# Substitutions in an antibody against a STAS protein

The target is the sulfate transporter/antisigma-factor antagonist STAS from Spirochaetales, possibly a single domain of it.

Target sequence: MTKQQQTSINDLTINLEWKGSLSIEHARGLHQDLLEAFTKHQTIYLDLSNVTDMDSSIIQLICAAIKEAPTQKKAFHLTGTLQTLLQTKLKRYGFIMKETSIAEELEKQWSMQNQGSL

Starting antibody Fv: VH: EVQLQQSGPGLVKPSQTLSLTCAISGDSIGTGGGFLNWIRQSPSRGLEWLGRTLVFIFGLNDYAVSVKSRITINPDTSKNQFSLQLNSVTPEDTAVYYCARDNDYGISDDDVDGFDVWGQGTMVTVSS VL: QAVVTQPASVSGSPGQSITISCTGTSSDIFEYRAISWYQQHPGKAPKLIIYEDSKRPSGISYRFSGSKSGNTASLTISGLQAEDEANYYCSSMGFTISFGGGTKVTVL

Binder residues are marked HC (heavy chain) or LC (light chain), and numbering runs sequentially along each chain. Every structure and binding effect here is computed, not measured.

The site spans helices and loops. The heavy chain starts against target I24, H31, D55, S56 and Q60. The light chain follows target K91 to K98 and sets LC F95 among target I59, C63, F95, W110 and Q113.

## Round 1

Against the starting design, is HC I107G predicted to be better, worse or a tie?

Result: A tie. In CDR-H3, HC I107 rests against target S23 and D55. Glycine gives up that packing and makes a backbone hydrogen bond to target K89, while HC Y105 loses its own. The isoleucine side chain appears to contribute little. The starting design stays.

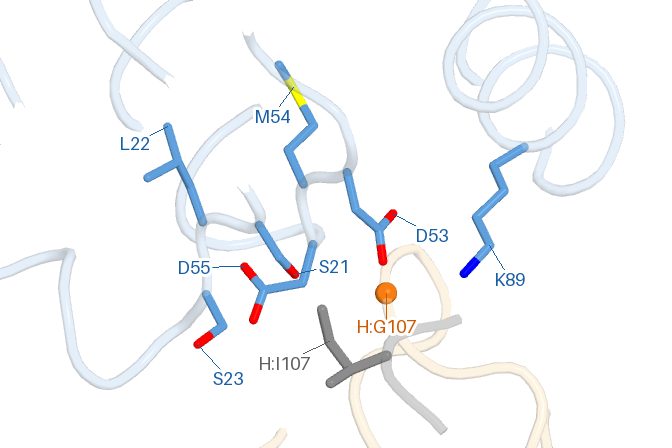
HC I107G near target S23, D55 and K89, with the old side chain gray, the new residue orange and the target's residues blue. The close-ups each come from a single predicted structure, whose polar contacts are dashed; some don't hold up in repeat predictions, and the text doesn't count them.

## Round 2

With HC F35N, HC L54N and LC R33H, would the modelled complex be more or less stable?

Result: About equally stable. HC N35 only grazes target S56, which the phenylalanine covered. HC N54 trades packing against target I24 and S57 for a hydrogen bond to target Q60, but HC D62 loses its bond to that glutamine. LC H33 lies against target G94, as the arginine did. The exchanges may roughly cancel, and none is kept.

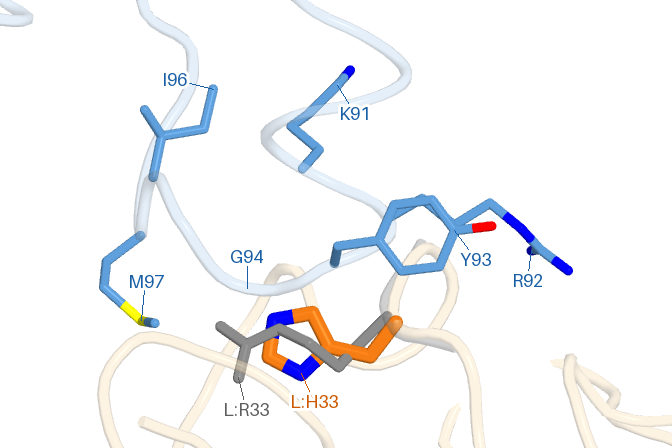
LC R33H beside target R92, Y93, G94 and M97.

## Round 3

Claim: HC Y105F and the starting design have about equal predicted binding. True or false?

Result: False; the variant is predicted to bind better. The CDR-H3 tyrosine contacts target S56, Y93 and F95, with a backbone hydrogen bond to target K89. Phenylalanine sits against target D55 instead. These contacts do not explain the gain, though a ring without a hydroxyl may be easier to bury. HC Y105F is carried forward.

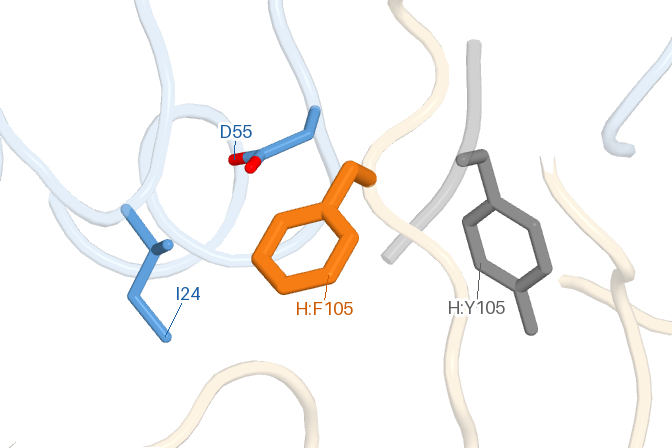
HC Y105F near target I24 and D55, with the old binder laid onto the new pose.

## Round 4

Is the variant with HC L60F, LC G94E and LC F95L predicted to outperform the best design so far?

Result: No, it underperforms badly. No reliable pose emerges, so only the old contacts offer clues. HC L60 holds target Q60, LC G94 pairs backbone to backbone with target Y93, and LC F95 covers the hydrophobic patch around target I59 and W110. Glutamate could strain CDR-L3 and leucine could underfill the patch, but neither effect is isolated. All three are dropped.

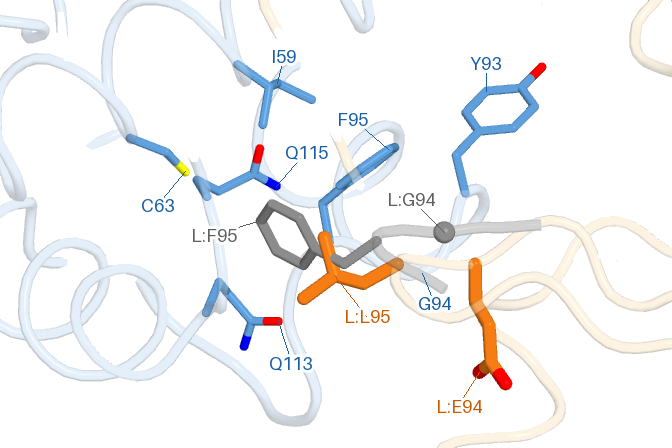
LC F95L and LC G94E near target I59, C63 and Y93, with the variant laid onto the earlier pose.

## Round 5

If HC D104A, LC Y32F and LC D53G go in, does predicted binding go down?

Result: Yes, it drops sharply. The variant cannot be placed with confidence and is discarded. Beforehand, HC D104 hydrogen-bonds to target S56, LC Y32 leans on target K91, and LC D53 forms a salt bridge with target R92. Removing two carboxylates that both have partners plausibly loosens both chains' hold.

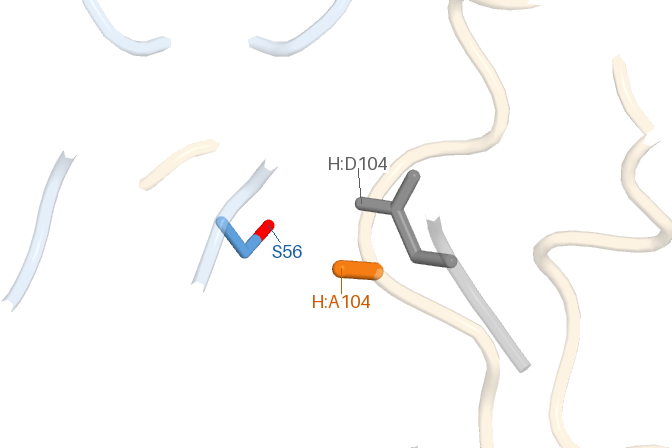
HC D104A beside target S56, with the variant laid onto the earlier pose.

## Round 6

Which prediction fits HC L60F, HC G106N, LC Y32S and LC F95I together: better, worse or tie?

Result: Worse, by a wide margin. The new contacts are too uncertain to read. The set disturbs HC L60 at target Q60, the backbone bond from HC G106 to target K89, LC Y32 at target K91 and LC F95 at the hydrophobic patch. Losing two light-chain rings may cost too much packing, although the heavy-chain changes could also matter. Nothing is retained.

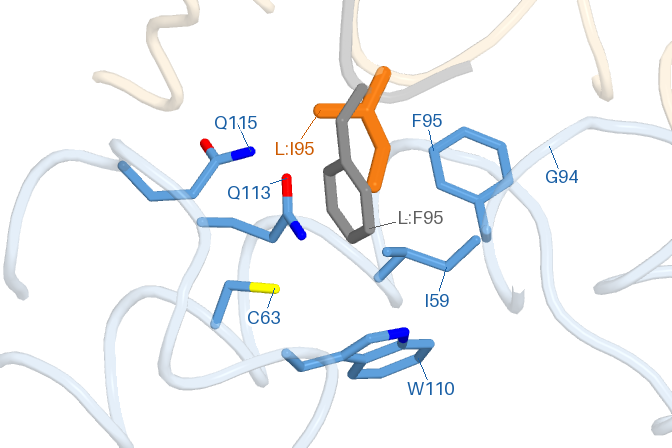
LC F95I near target I59, C63 and W110, with the variant laid onto the earlier pose.

## Round 7

If HC R52F went into the binder, would the predicted complex be more or less stable?

Result: Much less stable. HC R52, in CDR-H2, only brushes target F95, yet the variant has no dependable pose. Direct contacts do not account for this. Perhaps arginine supports the surrounding loops in a way a rigid, uncharged ring cannot. It stays.

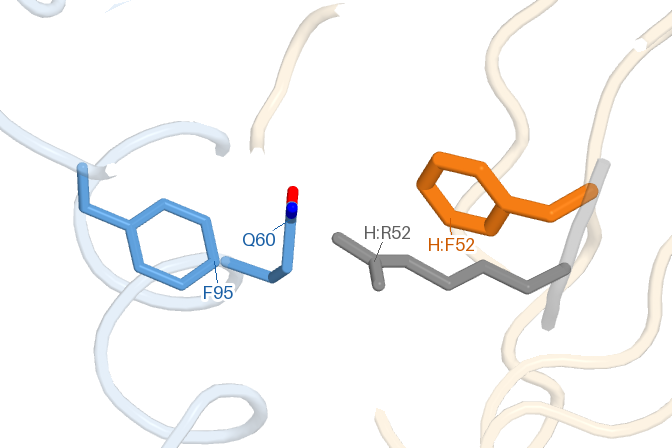
HC R52F near target Q60 and F95.

## Round 8

Claim: with HC G30N, HC I57V and LC F95W, predicted binding about equals that of the best design so far. True or false?

Result: False; the variant is predicted to bind worse. HC N30 skims target R28, where glycine had no lasting contact. HC V57 keeps target H31 and L61 but loses target A27. LC W95 keeps the phenylalanine's partners and adds target Q115, while neighbouring LC G94 loses its backbone bond to target Y93. The larger ring may displace CDR-L3, outweighing relief of a repulsion between HC K68 and target K67. The set is rejected.

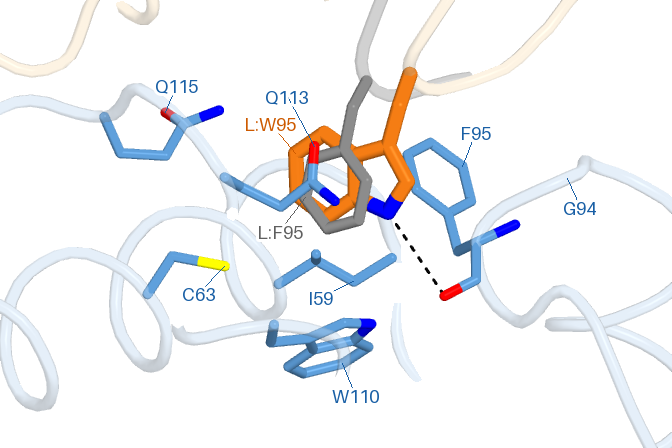
LC F95W among target I59, C63, F95, W110 and Q115.

## Round 9

Is the variant with HC G30R, HC I107L, LC Y32L and LC R33Q expected to outperform the best design so far?

Result: No, it falls far short. It finds no convincing pose and is set aside. Before substitution, HC G30 has no regular partner, HC I107 touches target S23 and D53, and LC Y32 and LC R33 meet target K91 and G94. HC 107 and LC 33 tolerate other changes in rounds 1 and 2, which casts some suspicion on the lost tyrosine or the added arginine.

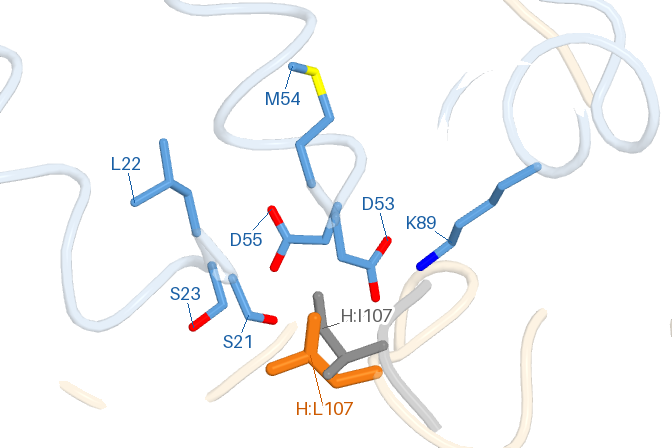
HC I107L near target S23, D53 and D55.

## Round 10

Does predicted binding fall with HC G33A, HC F105M, LC D53P and LC G94E?

Result: Yes, steeply. The pose is unresolved. The replaced residues provide a faint touch on target I24 (HC G33), packing against target D55 (HC F105), the salt bridge to target R92 (LC D53) and the backbone bond to target Y93 (LC G94). Removing two glycines and adding a proline restricts the backbone, which may distort the loops. None is adopted.

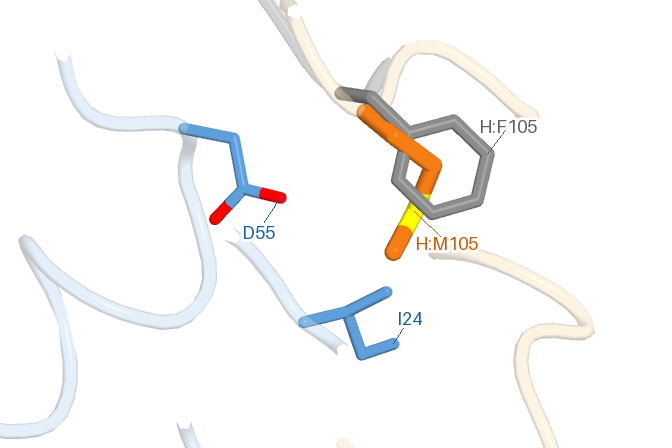
HC F105M near target I24 and D55, with the variant laid onto the earlier pose.

## Round 11

Better, worse or tie: what is the prediction for HC F35Y, HC D113Y and LC M93S?

Result: Better. HC F35 lies across target S56, S57 and Q60, whereas tyrosine concentrates on target S56 and hydrogen-bonds to it. HC Y113 gives up the aspartate's hydrogen bond to target Y93 but still packs there. LC S93, like the methionine, scarcely reaches target Y93 and G94. Elsewhere, HC F105 gains contact with target I59, and LC R33 bonds to the backbone of target K91. Matching a polar group to serine and a ring to tyrosine may help, though the credit cannot be divided. All three are carried forward.

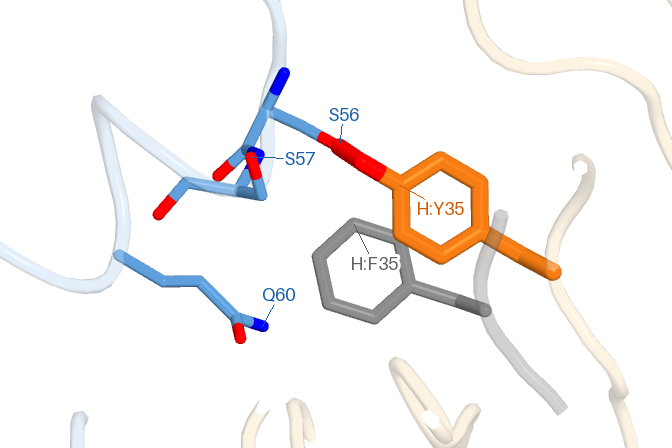
HC F35Y beside target S56, S57 and Q60.

## Round 12

Would LC A34L make the computed complex more or less stable?

Result: Far less stable. Both residues pack against target R92 and Y93, but leucine loses the backbone-to-backbone bond with target R92. LC E52 also loses its backbone bond to that arginine, and LC R33 releases target K91 and G94. A new salt bridge from LC E31 to target K91 does not compensate, nor does LC Y32 reaching target M97 and K98. The extra bulk probably pries CDR-L1 off the target's backbone. Alanine stays.

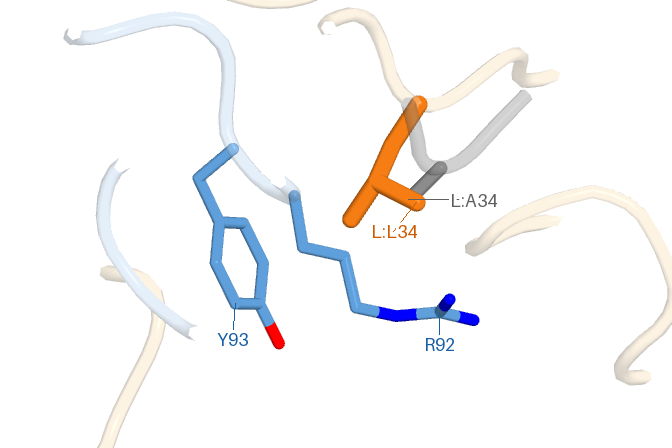
LC A34L beside target R92 and Y93.

## Round 13

Claim: HC L60M and the best design so far are predicted to bind about equally. True or false?

Result: True, about equally. Methionine keeps the leucine's contact with target Q60 and extends to target L61 and A64, while HC F58 picks up target A27. The cost of ordering a flexible side chain may offset this added packing. The design is left unchanged.

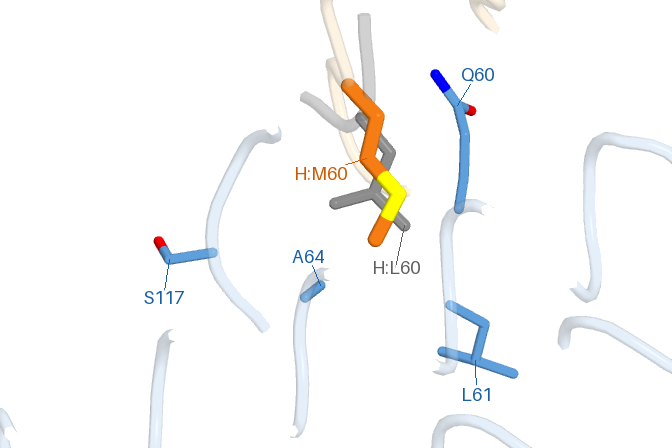
HC L60M near target Q60, L61 and A64.

## Round 14

Does the variant with HC L60A, HC N61T and LC G94I beat the best design so far in predicted binding?

Result: No, it does far worse. HC A60 still meets target Q60, and HC 61 remains marginal near target Q115. The larger rearrangement is in CDR-L3, where LC I94 touches target M97 but loses the glycine's backbone bond to target Y93. LC F95 gains a backbone bond to target G94 and leaves target I59 and C63. This shift is a likely cause, though not an isolated one. The set is dropped.

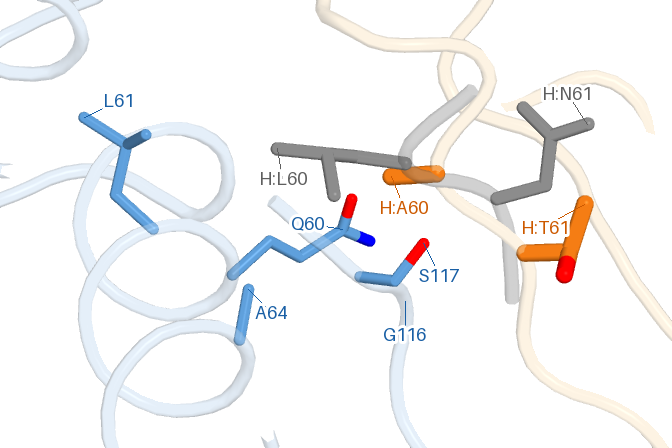
HC L60A and HC N61T near target Q60, A64 and G116.

## Round 15

If HC I57L, HC F58V, HC L60M and LC I29P are introduced, does predicted binding go down?

Result: No, it goes up. HC L57 keeps target L61 and exchanges target I24 and A27 for target H31. HC V58 just reaches target S117, replacing a ring without a steady partner, and HC M60 stays on target Q60. Nearby, HC F56 gains target R28.

LC P29 abandons the isoleucine's packing against target K91 and I96 to K98, while LC E31 forms a salt bridge with target K91. LC R33 lets go of target K91 and G94. LC A34 stops packing against target R92 but, unlike in round 12, keeps the backbone bond. Both loops may be settling more favorably. HC L60M alone ties, so the gain probably needs at least one other substitution. All four are kept.

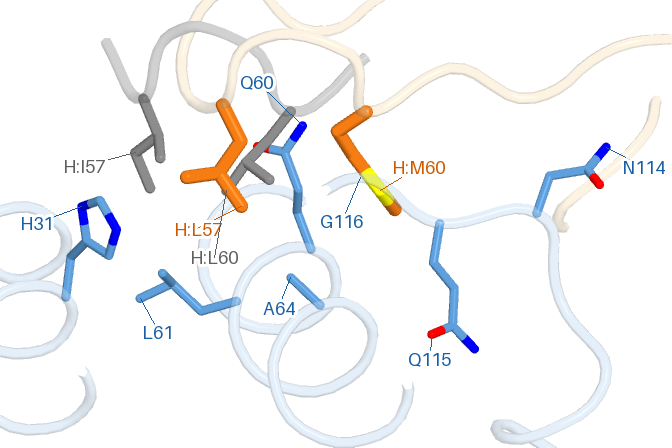
HC I57L and HC L60M near target H31, Q60 and L61.

## The final design and what the target wants

The round 15 design is the best overall, predicted to bind far better than the start through a confidently modelled interface. It carries HC F35Y, I57L, F58V, L60M, Y105F and D113Y, with LC I29P and M93S.

Final sequence: VH: EVQLQQSGPGLVKPSQTLSLTCAISGDSIGTGGGYLNWIRQSPSRGLEWLGRTLVFLVGMNDYAVSVKSRITINPDTSKNQFSLQLNSVTPEDTAVYYCARDNDFGISDDDVYGFDVWGQGTMVTVSS VL: QAVVTQPASVSGSPGQSITISCTGTSSDPFEYRAISWYQQHPGKAPKLIIYEDSKRPSGISYRFSGSKSGNTASLTISGLQAEDEANYYCSSSGFTISFGGGTKVTVL

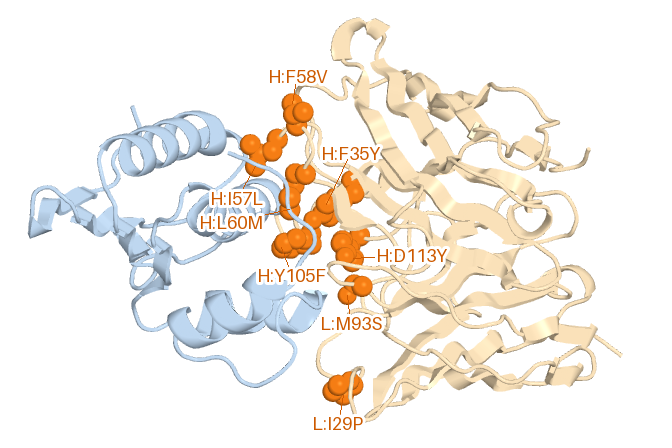
The final complex, with the target pale blue, the binder pale orange and side chains that differ from the start as orange spheres.

The predictions favor small residues at LC A34 and LC G94, which pair with the backbone of target R92 and Y93. Around them they favor aromatic rings: LC F95 in the hydrophobic patch, LC Y32 along target K91 and I96 to K98, HC F105 among target D55, I59 and Y93, and HC Y113 on target Y93. Target S56 suits HC Y35 and the hydrogen-bonding HC D104, while target Q60 and L61 suit aliphatic side chains at HC 60 and HC 57.

The clearest things to avoid, each tested alone, are leucine's bulk at LC 34 and phenylalanine in place of HC R52. Every variant altering LC Y32, LC G94 or LC F95 is also predicted to lose, though always alongside other substitutions. Above all, the predictions disfavor extra side-chain contact that comes at the expense of backbone pairing with target R92 and Y93.